# Fitting a nanobody to the pyocin activator PrtN

How do you grip a surface where small hydrophobic side chains and open backbone sit among charges of both signs? This site on PrtN, the pyocin activator protein from Pseudomonadota, poses that problem. A binder has to cover the greasy parts while leaving buried polar groups with partners.

Target sequence: MECTTLKTVFLLMAQYDARAVIPIEWVARDFFSHLTADNLVRKISAGAIALPLVRMEDSVRSAKGISLLDLAAYIDRRVEAARKECRQLTGQGGR

Starting nanobody: DVQLQASGGGSVQAGGSLRLSCVASQNILSIASMGWYRQVPGSQRERVALIGLVSTDYAGSVEGRFTISRDNAKNSIYLQMNNLKPEDSAVYYCRANGTGTYWGQGTQVTVSS

The predicted pose of the binder on its target:
Amino acid sequence: MECTTLKTVFLLMAQYDARAVIPIEWVARDFFSHLTADNLVRKISAGAIALPLVRMEDSVRSAKGISLLDLAAYIDRRVEAARKECRQLTGQGGR
Amino acid sequence: DVQLQASGGGSVQAGGSLRLSCVASQNILSIASMGWYRQVPGSQRERVALIGLVSTDYAGSVEGRFTISRDNAKNSIYLQMNNLKPEDSAVYYCRANGTGTYWGQGTQVTVSS
């Protein structure tokens, strides 16, 4: 499989005007549409979603987000997991 | 597919330090994030620390005392645990978020007062 992390980073940079940290509300809207931003934060903090949460300051009211690079890597792993599942269900192991 | 081997647990006195290591069996480029979790009997496994490509995130109870690090060349993560407290006693598991979720076998940490 080709390196898809660079392609995903490019697409996210195009989507988000090259922001280093994507606001959590946008991550929820765009990648976790079944969750509110608050629910996404709870799942990340509990460890159910393996994305490091970035806080802009040490306040509970601090803006929160996800590093663009960490989001790209996460997306790539979710895509690869789906490709693996598709190969297993169709009997195509890429052998 | 990813095998994880954790080591470095043991017994220490309160205030002491331990360093945990976790080695992944496959290329680190296929692993988006890794982390350490811990579990005491009768409780759910809880997140201790998580490391992505650029960011780290810690449970509030360990922030300032524990440090997670990643060595991509060795396909390894580490957890430096300083100023250990009896409530840190648990089985520590490493986790990798690759093409699926993968867990190590765990390593016991026991902190006596």

Residues are numbered sequentially along each chain, without an antibody numbering scheme. All the structures here are models, and every effect on binding is predicted from them rather than measured. Each design mutates the baseline, the best nanobody so far.

1. N97D and T99V, both in CDR3, together rank better. Aspartate stays against the target's A50, as asparagine did. Threonine rested on the target's E80, and valine, with a methyl in place of the hydroxyl, also reaches A81. The extra nonpolar contact or the new charge could be responsible. Both mutations enter the baseline.

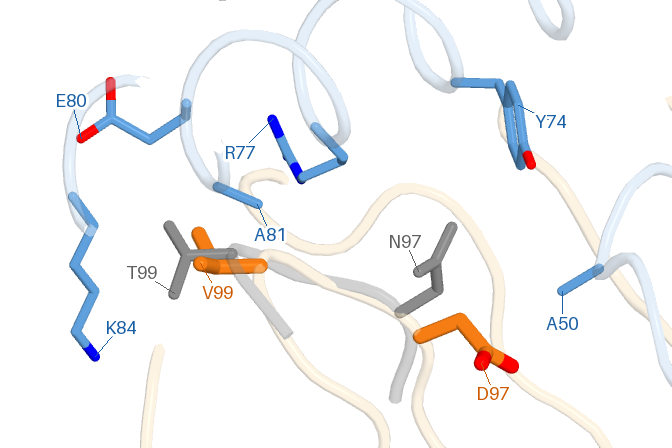
T99V and N97D near the target's A50, R77, E80 and A81, with old side chains gray, new ones orange and target residues blue. The close-ups each come from a single predicted structure, whose polar contacts are dashed; the text goes by what most predictions agree on, which may be fewer bonds.

2. V54R and D57L in CDR2 make binding far less likely, by the model. In the baseline, V54 touches the target's L69 and hydrogen-bonds through its backbone to D70. D57 lies against the target's P52 and L53, hydrogen-bonds to that leucine's backbone and forms a salt bridge with R55. Leucine cannot supply this polar chemistry, though either mutation may explain why the variant has no reliable placement.

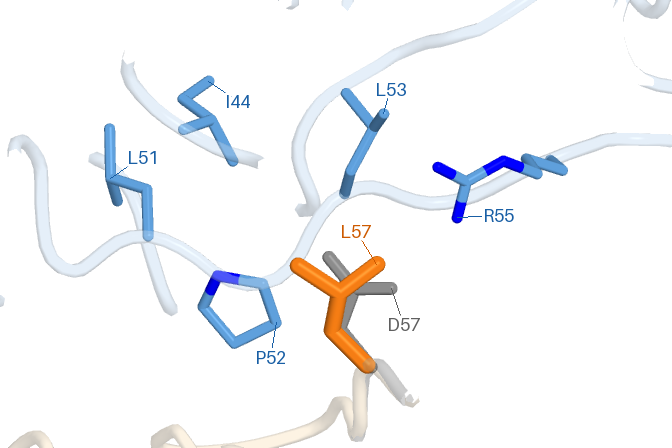
D57L overlaid on the earlier pose, beside the target's P52, L53 and R55.

3. With G52E and D57H in CDR2, the modelled interface deteriorates sharply. G52 only grazes the target's P52 and D70, so glutamate would add bulk and negative charge beside an acid. Histidine meanwhile removes the charge that paired with the target's R55. The binding mode becomes uncertain, and the baseline stands.

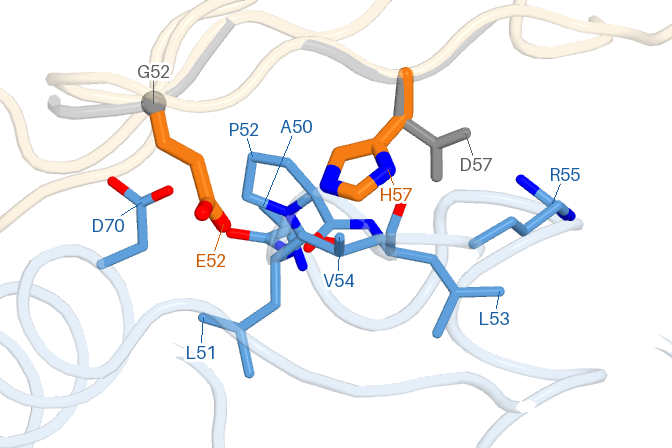
D57H and G52E superimposed on the earlier pose, with the target's P52, L53, R55 and D70.

4. S30L in CDR1 plus D57I ranks far worse, with no convincing complex. S30 has no consistent target contact in the baseline, so suspicion falls on isoleucine, which can form neither the aspartate's hydrogen bond nor its salt bridge.

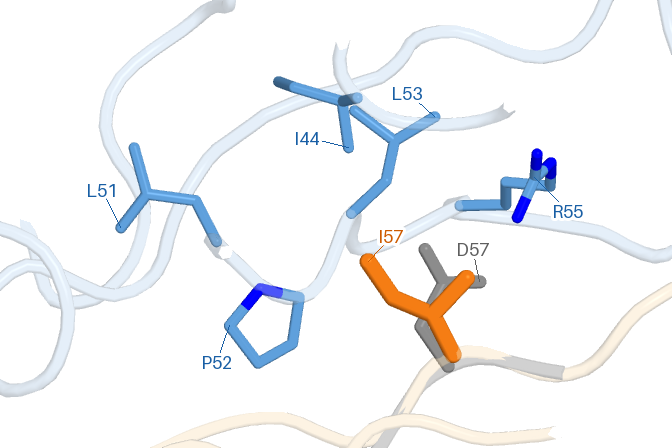
D57I placed on the earlier pose, near the target's P52, L53 and R55.

5. A32Y in CDR1 and L53H in CDR2 are predicted to be very harmful together. A32 sits against the target's R77, while the binder's L53 covers A73 and bonds through its backbone to D70. The model cannot settle on a pose for the variant. Tyrosine may be too large here, or histidine too polar for the alanine patch.

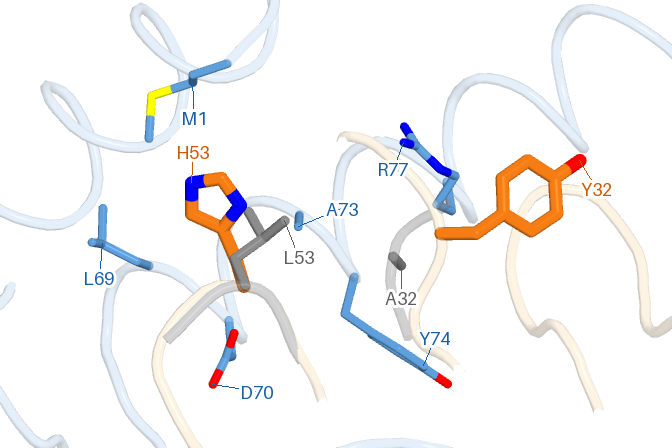
L53H and A32Y overlaid on the earlier pose, by the target's D70, A73 and R77.

6. L50Y and G52K, both in CDR2, leave the nanobody much less likely to bind in the model. L50 nestles against the target's A50, L51 and P52, a nonpolar stretch well suited to leucine. A larger ring there, or a long lysine replacing glycine, could crowd the interface. No dependable pose remains to distinguish these explanations.

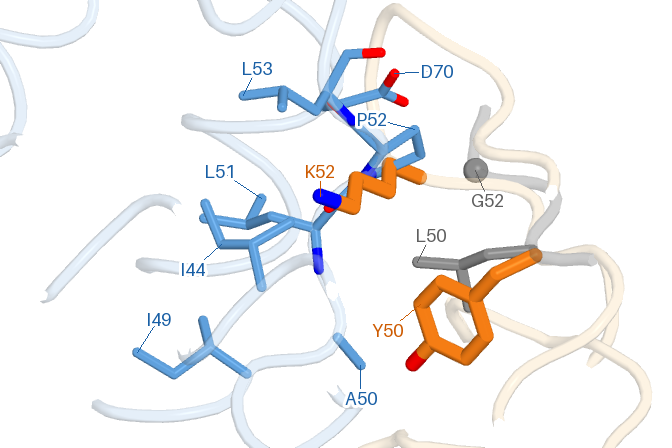
G52K and L50Y set on the earlier pose, with the target's A50, L51, P52 and D70.

7. I31Y in CDR1 ranks far better. Isoleucine merely brushed the target's R77, whereas tyrosine lies against it and gains a backbone hydrogen bond to it. Aromatic rings pair well with arginine's flat, charged end, which may explain the gain. The framework's Y37 loses its hydrogen bond and packing with the target's G47, an apparently affordable cost. Y31 joins the baseline.

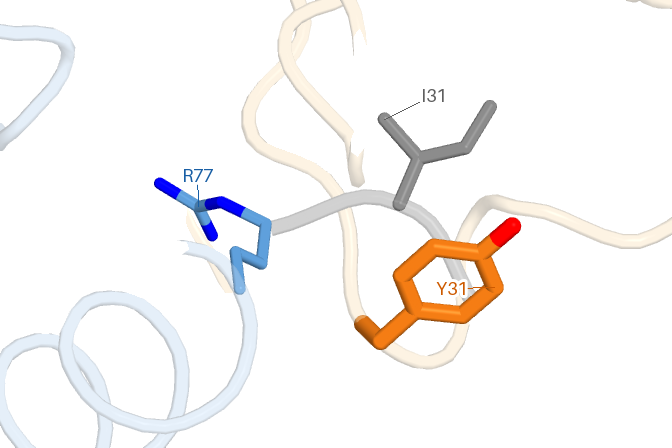
I31Y next to the target's R77.

8. T56A in CDR2 is predicted to be harmless, leaving the ranking about level. Both residues make only glancing contact with the target's P52 and L53, so threonine's hydroxyl and methyl seem to contribute little. The baseline keeps T56.

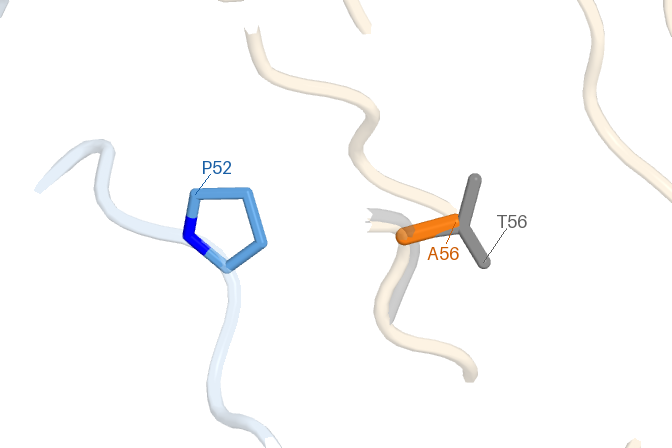
T56A beside the target's P52.

9. With S33A in CDR1 and L53I in CDR2, the modelled interface improves. Alanine keeps serine's contact with the target's A50 but gives up hydrogen bonds to that residue's backbone and to R77. Isoleucine preserves leucine's contact with A73 and its backbone bond to D70. These contacts do not explain the gain, and neither mutation can take sole credit. Both are carried forward.

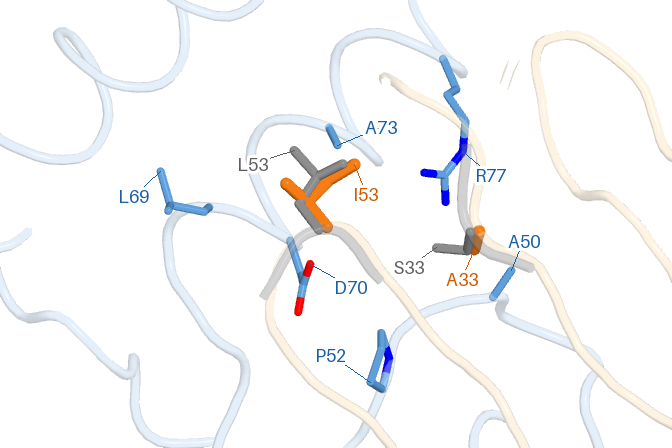
L53I and S33A among the target's A50, D70, A73 and R77.

10. D97N, restoring the original CDR3 residue, ranks far worse. Both aspartate and asparagine touch the target's A50 and make a backbone hydrogen bond to R77, so the contacts offer no explanation. Negative charge near that arginine plausibly matters, although no salt bridge appears. D97 stays.

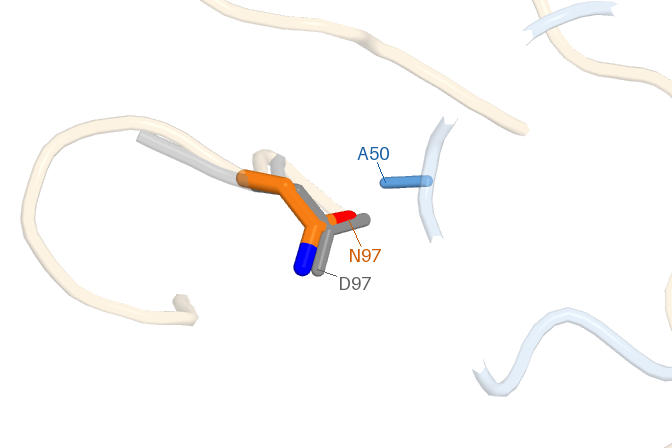
D97N alongside the target's A50.

11. The CDR2 pair L50H and I53E is predicted to do severe harm, and the model loses its well-defined complex. Both put polar groups where aliphatic side chains met the target, at A50 to P52 and at A73. Glutamate might also be repelled by the target's D70.

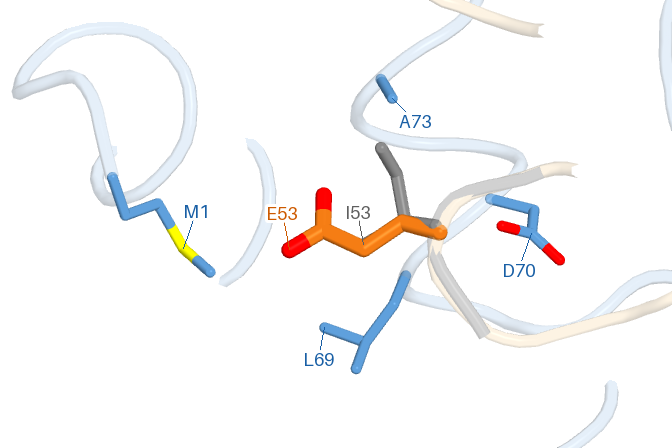
I53E superimposed on the earlier pose, near the target's L69, D70 and A73.

12. Y31I and D57S together rank far worse, leaving the pose in doubt. The reversion removes the ring that lay against the target's R77, and serine cannot form a salt bridge with R55. Earlier baselines docked with I31, which hints that D57S contributes.

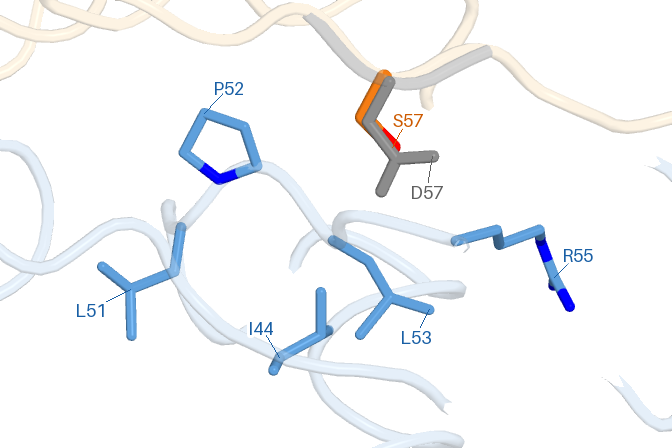
D57S with the target's P52, L53 and R55.

13. L50R in CDR2 and G98W in CDR3 make binding much less likely, by the model. Arginine brings charge to leucine's nonpolar seat on the target's A50, L51 and P52. Tryptophan adds great bulk where glycine just skimmed R77. Either could account for the lack of a trustworthy pose.

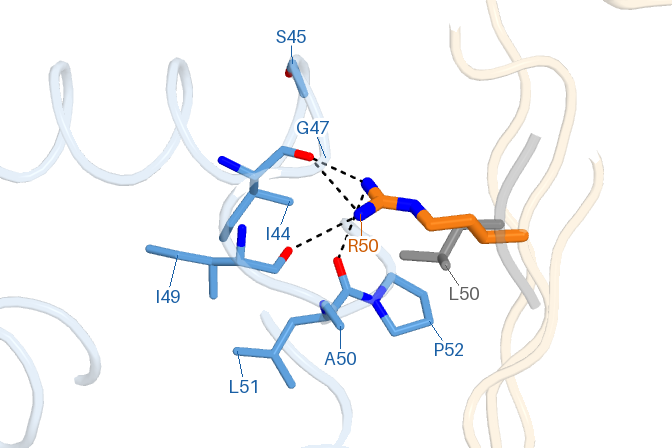
L50R by the target's A50, L51 and P52.

14. D57F alone causes a steep deterioration of the modelled interface, with no clear docking position. Phenylalanine could in principle cover the target's P52, but it cannot hydrogen-bond to the L53 backbone or balance R55. This isolates position 57 and suggests that hydrophobic bulk cannot replace those polar contacts.

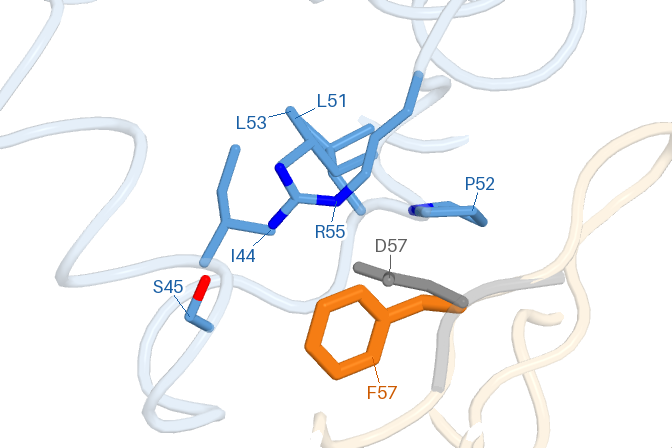
D57F near the target's P52, L53 and R55.

15. A32F with D57T ranks far worse, and its placement is unreliable. A32 now only just reaches the target's R77, but that need not mean there is room for a ring. Threonine offers a hydroxyl without the charge to pair with the target's R55.

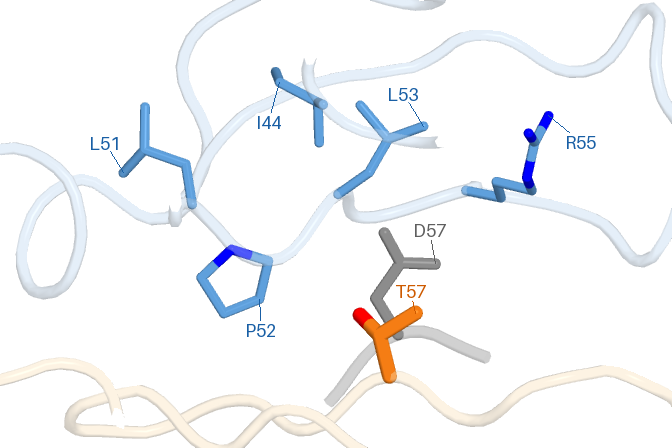
D57T beside the target's P52, L53 and R55.

16. S55R and D57N in CDR2 are predicted to be strongly harmful, yielding no credible pose. S55 touches the target's P52 and hydrogen-bonds to D70 through both backbone and side chain, a snug arrangement that arginine may disrupt. Asparagine keeps aspartate's shape but drops the charge facing the target's R55. Their separate effects are unknown.

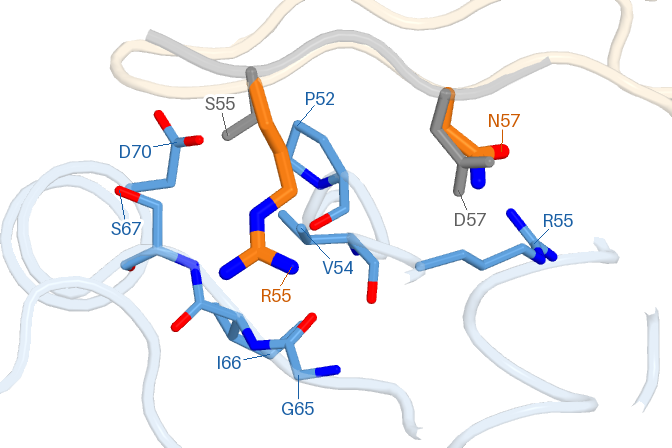
S55R and D57N overlaid on the earlier pose, with the target's P52, R55 and D70.

The best nanobody overall is design 9, carrying I31Y, S33A, L53I, N97D and T99V. It ranks far better than the start, and the model is confident in its interface.

Final sequence: DVQLQASGGGSVQAGGSLRLSCVASQNILSYAAMGWYRQVPGSQRERVALIGIVSTDYAGSVEGRFTISRDNAKNSIYLQMNNLKPEDSAVYYCRADGVGTYWGQGTQVTVSS

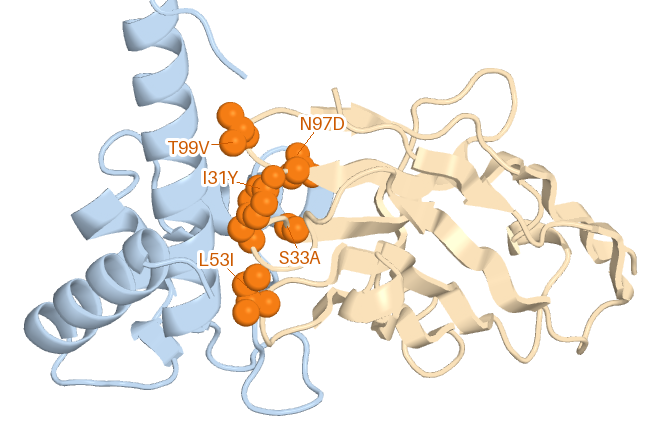
The final complex, with the target pale blue, the nanobody pale orange and side chains that differ from the start as orange spheres.

## What this target wants

The predictions favor aspartate at binder position 57, facing the target's R55 and L53 backbone, and tyrosine at 31 against R77. They also favor aspartate over asparagine at 97.

Around these, the preferred model uses aliphatic side chains: A33 and L50 on the target's A50 region, I53 on A73, V54 on L69 and V99 on E80 and A81. The binder's backbone from 53 to 55 and its S55 hydroxyl hold the target's D70, while its R47 and R95 bond to the target backbone at I44 and G47. One untested concern is the framework's E63, close to the target's like-charged D58.

Above all, the predictions argue against replacing D57. They also discourage bulk at 32 and 52 and polar or charged side chains at 50 and 53, though that evidence comes only from paired mutations.